Client: The target is an alpha/beta-hydrolase from Agaricales: MLTTTFIRARHAIPATLKFIRLSSSCIVRNPSDSAPRIVPTPLVFVSATNWGLSTHRKGLSIFAELYATKGYTCLDVDLSVLPDPSSTSTRLMEVFESELHSIVRTSFIPFPPVFIARGAACLIAQTYISSHPASGLLLISPPPCNASVPEKLLPTSLPEFNFEPKFPICVMSTPEEMRILQDRNRLCKDQGVDKIVVGNVEGQEAFIKIEQWLDEIGI

The starting minibinder is: MWRYRGRRRNHPRELTWREVVERVAERQEELLEDEELPEQEREILERFLDWAEQILEGDPFPERNFDTEEEADDLANELLDYQLDVIDDLLAMN

Predicted structure:
């Protein structure tokens, strides 16, 4: 048996790239040489661009570049999974979560990260932290509830998440979105969950307020 | 670790992120002293120790106020447990 030959042939390709051919990606941004400090806790930005034609990754990638100049290690992750028309929404989330887990592990990150996601990808981040440790969770403009997510994204119903928000969680949105979230979103109703309201979730005000939140929770 | 929240009391400086990372690095070095440690585990632990040493060379560190040394030890133990879980997962992936 030539298992060693198989391993050597694969050394030039990261494990995450081999698992999903040309689908998922991870860009690692190390702290800038000019950063004022090196922050121990990494940031993981979670996107799924091929899931529903999302354009949210561009704004998250800009944040990843900017936070690297502040001394963070940033993982800019874009998840893609093979389509399975017979899959349930629960199974879809399990596949996304498993892919994210593999990417985080093979990035050799020795500290539990803060996970940052926007829109429907917030469901993936919540699925992940339901079974894996994290230093924090930032949800940018999340759906009000799982039932509000379009059927083209969630082919079957997805039970609401039930993890207890007893670790640092923040929800960031526009004022219009926050009014709906405070009424309908499980996490926004919890007093222990931080809320950030900004006019533009991709802009400089958002960048500054997220950094302030990271400071306040001890990152 | 997802349930951790730092607290601020009386501005003590003895319990900082530097001290937590130093404790993690010290425990990583103790694990690496085991000559029976498998090669793959050793290589991963050495990468994690290198990461800790790079952080420790950084300046300045964010200040964290831990009320007691026990809180800093608990966090360092949680971080080491996390690292051991990462190693286990990596080995299971081959």
């Amino acid at each position: 048996m030539l298992t060693t030959t198989f391993i050597r042939a694969r050394h030039a390709i990261p494990a995450t790239l081999k698992f999903i051919r040309l689908s998922s990606s991870c860009i690692v941004r190390n702290p800038s040489d000019s950063a004022p400090r090196i922050v121990p806790t990494p940031l993981v930005f979670v996107s799924a661009t091929n899931w529903g034609l999302s354009t949210h990754r561009k704004g998250l990638s800009i944040f990843a570049e900017l936070y690297a100049t502040k001394g963070y290690t940033c993982l800019d992750v874009d998840l893609s999974v093979l389509p399975d028309p017979s899959s349930t929404s629960t199974r879809l989330m399990e596949v996304f979560e498993s892919e994210l887990h593999s990417i985080v592990r093979t990035s050799f990150i020795p500290f539990p990260p803060v996970f940052i996601a926007r829109g429907a990808a917030c469901l993936i981040a919540q699925t992940y932290i339901s079974s894996h440790p994290a230093s924090g969770l930032l949800l940018i403009s999340p759906p009000p509830c799982n039932a509000s997510v379009p059927e083209k994204l969630l082919p079957t119903s997805l039970p609401e998440f039930n993890f207890e928000p007893k670790f640092p969680i923040c929800v960031m949105s526009t004022p219009e979105e926050m009014r709906i979230l405070q009424d309908r979103n499980r996490l926004c109703k919890d007093q222990g969950v931080d809320k950030i309201v900004v006019g533009n979730v991709e802009g400089q005000e958002a960048f500054i307020k997220i950094e302030q939140w990271l400071d306040e929770i001890g990152i | 670790m997802w349930r951790y929240r730092g607290r601020r009391r009386n501005h003590p400086r003895e319990l900082t992120w530097r001290e937590v990372v130093e404790r993690v690095a010290e425990r990583q070095e103790e694990l690496l002293e085991d000559e029976e440690l498998p090669e793959q585990e050793r290589e991963i632990l050495e990468r994690f120790l290198d990461w800790a040493e790079q952080i420790l060379e950084g300046d300045p560190f964010p200040e964290r106020n831990f009320d007691t040394e026990e809180e800093a030890d608990d966090l360092a133990n949680e971080l080491l447990d996390y690292q051991l879980d990462v190693i286990d997962d990596l080995l299971a992936m081959n």

Consultant: None of these binders has been made or tested, so every structure and binding effect is a prediction.

Client: The first design swaps M to T at position 1, V to L at 86 and D to Y at 89. M1 has no steady contact, V86 rests against target R105, and D89 salt-bridges R105 and hydrogen-bonds to target H101. Which way does predicted affinity move?

Consultant: Sharply downward. Both new helix residues reach R105, but the binder shifts, losing the salt bridge, the H101 bond and its Y82 hydrogen bond to R105. Removing the arginine's negative partner probably contributes. The starting sequence remains the working design.

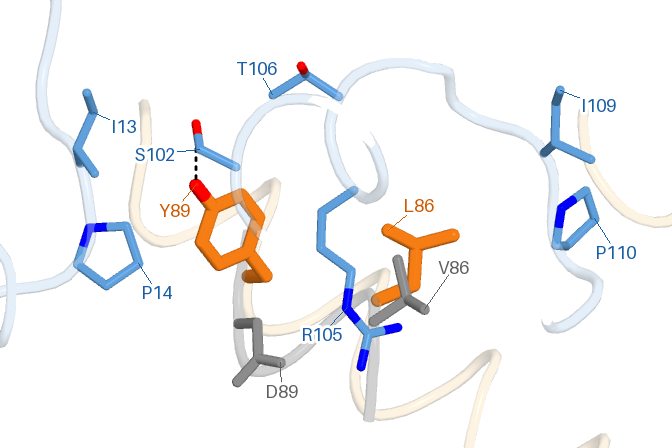
D to Y at 89 and V to L at 86 near target R105 and P110, with old side chains gray, new ones orange and target residues blue. These views use one predicted model apiece and draw its polar contacts as dashes; the text follows the consensus of the predictions, so the two can differ.

Client: Do R to E at position 64 and D to S at 85 make the binder stickier? Loop residue R64 hydrogen-bonds to target G218's backbone, and D85 grazes target R105.

Consultant: No, it is predicted to be less sticky. S85 still grazes R105, but E64 loses G218 and the binder shifts. Glutamate's side chain cannot donate that bond, which may matter.

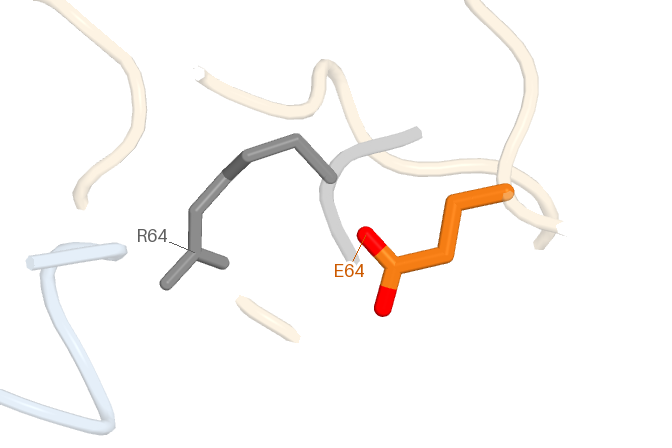
R to E at 64, with the old binder overlaid on the new pose.

Client: Is binding tighter or looser with F to P at position 48, D to M at 59 and R to E at 64? F48 lies against target F108 and P110, D59 grazes target P36 and R37, and R64 bonds to G218.

Consultant: Far looser, the prediction says, with no reliable placement. Proline may disrupt the second helix, though its effect isn't isolated.

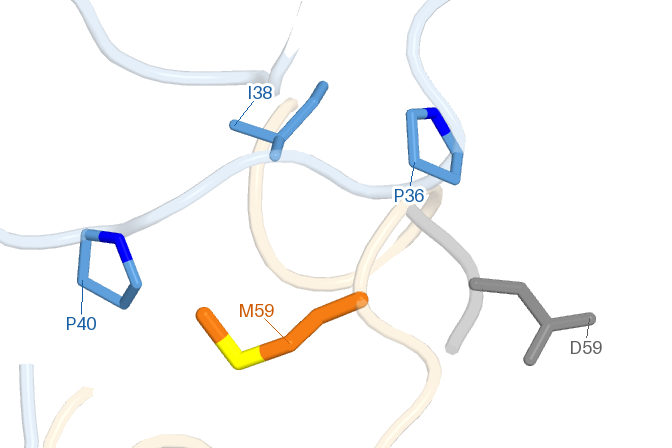
D to M at 59, overlaid on the earlier pose near target P36, I38 and P40.

Client: Does binding rise after R to L at position 3, F to L at 48 and Y to N at 82? R3 grazes target F167, and F48 meets F108 and P110. Y82 bonds to R105 and nestles against target P110, F111, P112 and P133.

Consultant: No, predicted binding falls steeply, and the arrangement is uncertain. Losing both aromatic rings plausibly strips away hydrophobic packing.

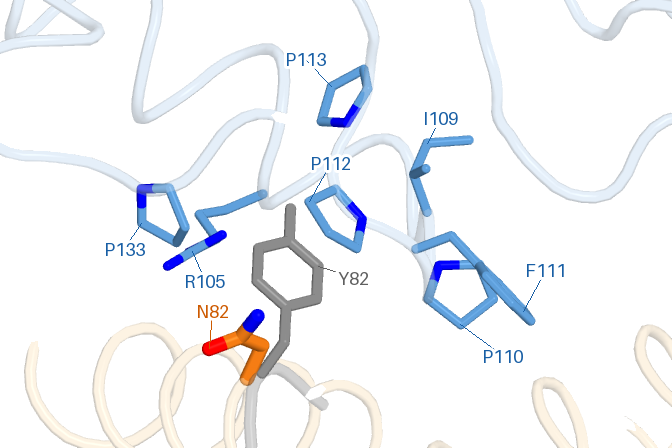
Y to N at 82, overlaid on the earlier pose near target R105, F111 and P133.

Client: Where does affinity go with Y to R at position 82 and L to F at 90? Y82 occupies that proline-rich patch, and L90 touches target R105, T106 and F108.

Consultant: Far downward in the prediction, without a dependable pose. Arginine may repel R105, and phenylalanine may crowd its neighbors.

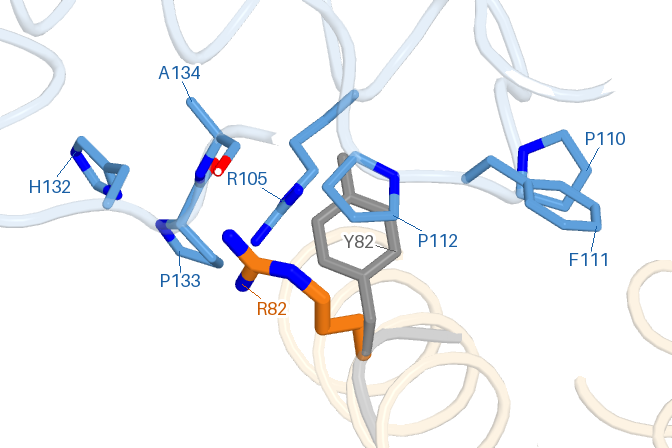
Y to R at 82, overlaid on the earlier pose near target R105, P112 and P133.

Client: Is the binder stickier with R to Y at position 5 and I to V at 55? R5 brushes target P168, and I55 sits against target P40.

Consultant: No, less sticky as modelled. The binder shifts, Y5 has no steady partner, and V55 touches target I38 as well as P40. These contacts don't explain the loss.

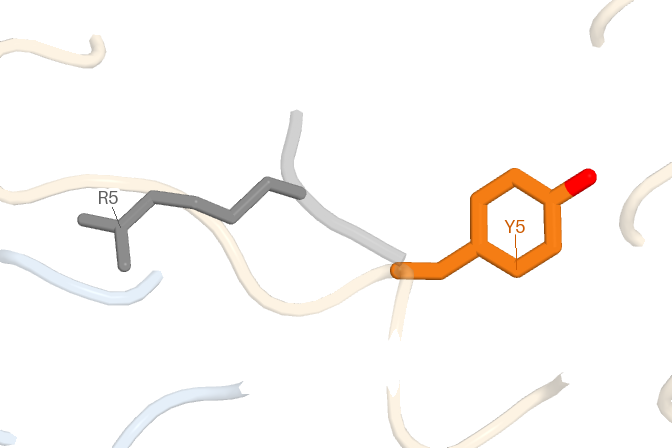
R to Y at 5, with the old binder overlaid on the new pose.

Client: Do R to D at position 3, I to W at 44 and R to S at 64 tighten or loosen binding? The old residues meet target F167 (lightly), F108 and G218, respectively.

Consultant: They are predicted to loosen it greatly, leaving no trustworthy placement. Tryptophan may be too bulky beside F108, and serine too short to reach G218.

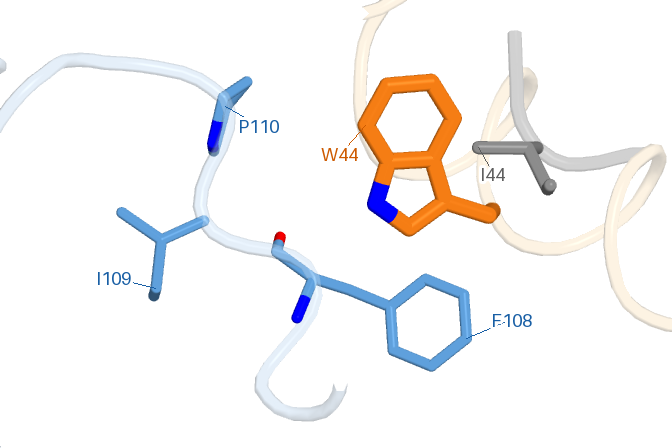
I to W at 44, overlaid on the earlier pose near target F108, I109 and P110.

Client: Does binding rise after R to K at position 64 and Q to M at 83? R64 and Q83 hydrogen-bond to the target backbone at G218 and P110, respectively.

Consultant: No, computed binding falls. The binder shifts and both bonds disappear, although M83 still touches P110. K64 has no steady contact, suggesting that positive charge alone cannot replace arginine.

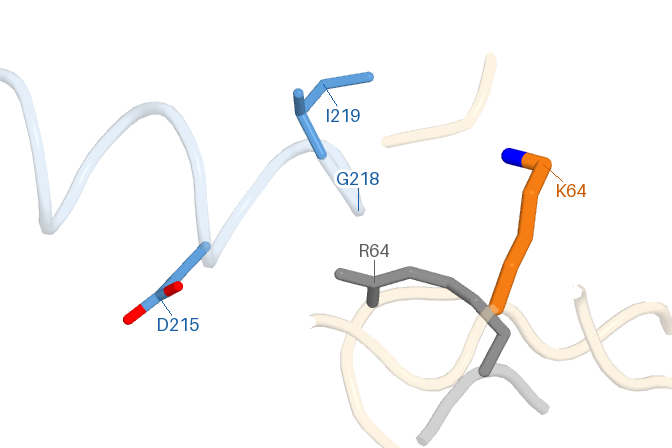
R to K at 64 near target D215, G218 and I219.

Client: Which way does affinity move with R to Y at position 3, F to L at 48 and D to E at 85? R3 and D85 skim target F167 and R105, while F48 contacts F108 and P110.

Consultant: Downward, by prediction. In a shifted pose, Y3 lacks a steady partner, E85 skims R105 and P133, and L48 keeps only P110. Losing F108 is a plausible cause.

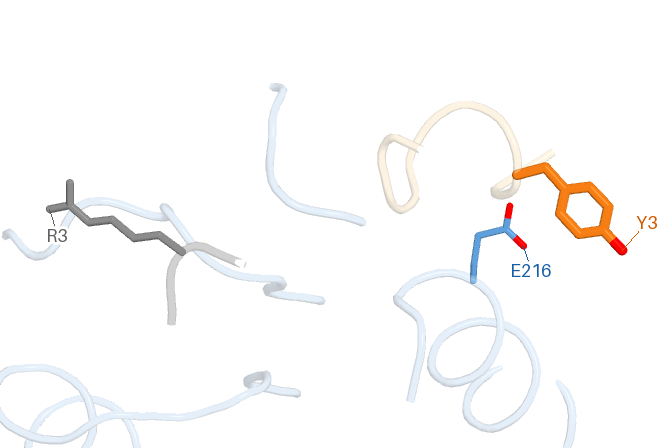
R to Y at 3 near target E216, with the old binder overlaid on the new pose.

Client: Does pairing F to L at position 48 with R to V at 5 make it stickier? Again F48 contacts target F108 and P110, and R5 brushes P168.

Consultant: No, it is expected to be far less sticky. V5 brushes target S135, L48 again misses F108, and binder W51 loses target F111. Leucine seems a poor substitute for the ring, though the accompanying swaps apparently matter too.

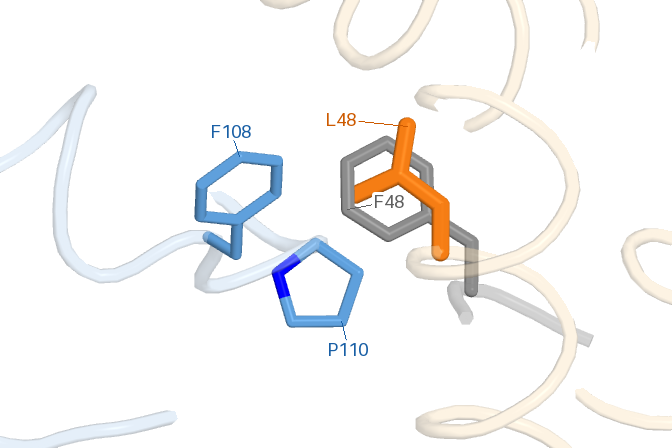
F to L at 48 near target F108 and P110.

Client: Is binding tighter or looser with R to Q at position 5, W to F at 51 and Q to F at 83? R5 brushes P168, W51 covers target P110 and F111, and Q83 bonds to P110.

Consultant: Much looser in the model, unfortunately. The binder shifts and Q5 has no steady contact. F51 keeps its partners and adds target I109, while F83 touches P110 without bonding. A bulky ring at 83 may fit poorly.

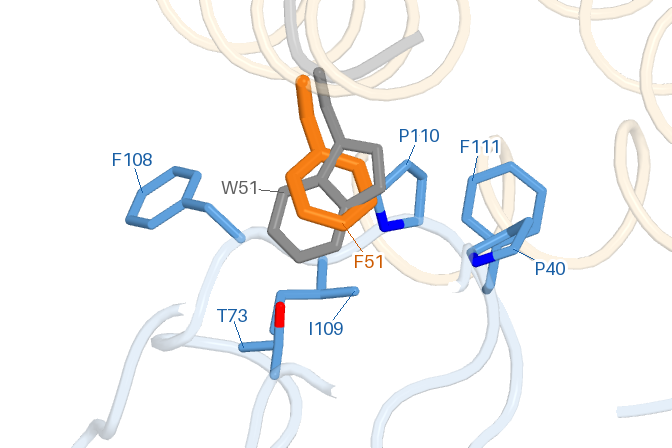
W to F at 51 near target I109, P110 and F111.

Client: Does binding rise after W to L at position 2, D to L at 59 and Y to V at 82? W2 has no steady partner, D59 grazes target P36 and R37, and Y82 spans R105 and the proline-rich patch.

Consultant: No, predicted binding drops sharply, with no clear pose. Valine probably cannot replace tyrosine's reach or its hydroxyl.

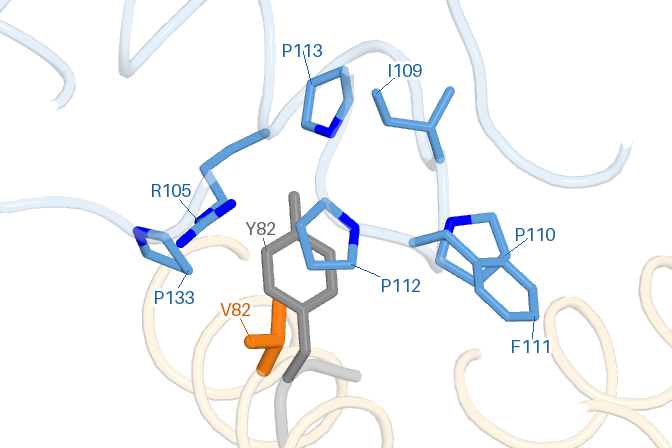
Y to V at 82 near target R105, P112 and P133.

Client: Where does affinity move with I to V at position 44 and L to M at 79? I44 touches target F108, and L79 touches target F111 and P112.

Consultant: Far downward, as computed. Both residues keep their partners, so the contacts leave this unexplained.

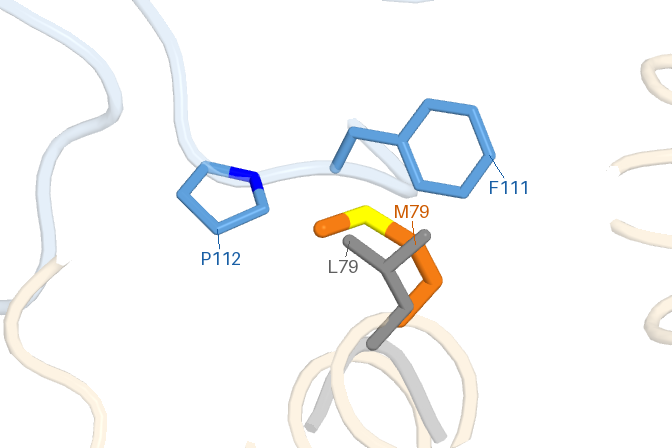
L to M at 79 near target F111 and P112.

Client: Do A to T at position 52 and Q to S at 83 make it stickier? A52 has no steady contact, and Q83 bonds to target P110's backbone.

Consultant: Yes, it is predicted to be stickier, and this becomes the working design. S83 touches P110 without the bond, and T52 grazes P110. The binder shifts, bringing its V24 against target F111 and its P62 against target P40. A smaller residue at 83 may allow better seating, but neither swap is isolated.

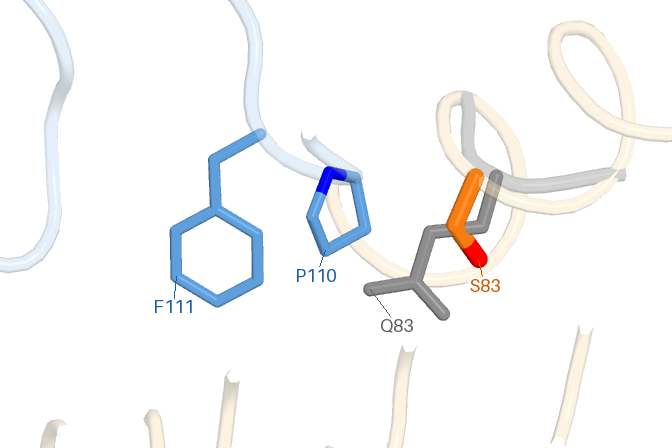
Q to S at 83 near target P110 and F111.

Client: Against that working design, is binding tighter or looser with W to Y at position 51, Q to R at 54 and I to T at 55? W51 now touches target P40, I109, P110 and F111, Q54 has no steady contact, and I55 touches target I38 and P40.

Consultant: Tighter by prediction, so these swaps are kept too. Y51 retains those partners, adds target T73 and hydrogen-bonds to P40's backbone. R54 grazes I38, T55 keeps I38 and P40, and binder T52 replaces V24 against F111. The tyrosine hydroxyl may help, though the gain belongs to the swaps together.

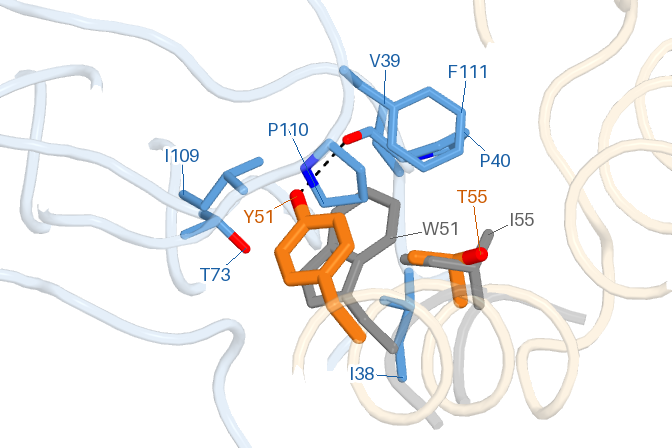
W to Y at 51 and I to T at 55 near target I38, P40, T73 and F111.

Client: Which design is best overall?

Consultant: The one carrying Y51, T52, R54, T55 and S83, predicted to bind far better than the start, with a confidently modelled interface: MWRYRGRRRNHPRELTWREVVERVAERQEELLEDEELPEQEREILERFLDYTERTLEGDPFPERNFDTEEEADDLANELLDYSLDVIDDLLAMN

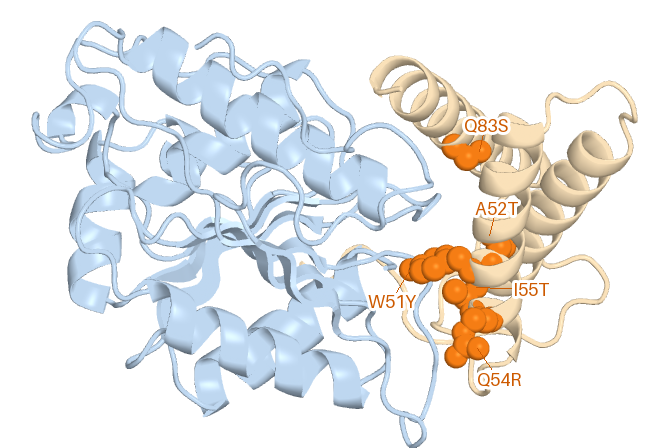
The whole complex, with the target pale blue, the binder pale orange and changed side chains as orange spheres.

Client: What does this target want from a binder?

Consultant: The predictions favor hydrophobic cover for the target's F108 to P112 loop, supplied by binder I44, F48, L79 and L90. They favor tyrosines at binder positions 51 and 82, which combine packing with hydrogen bonds, and small S83 alongside T52. They also favor keeping acidic D89 opposite target R105, and R64 at target G218's backbone. Binder W17 sits against target P40, though no swap probes it.

They disfavor designs that lose the rings at 48 or 82, replace R64 or D89, or put bulky hydrophobic residues at 83. Even conservative swaps at 44 and 79 fare badly together. Because every design combines swaps, each single-position preference remains an inference.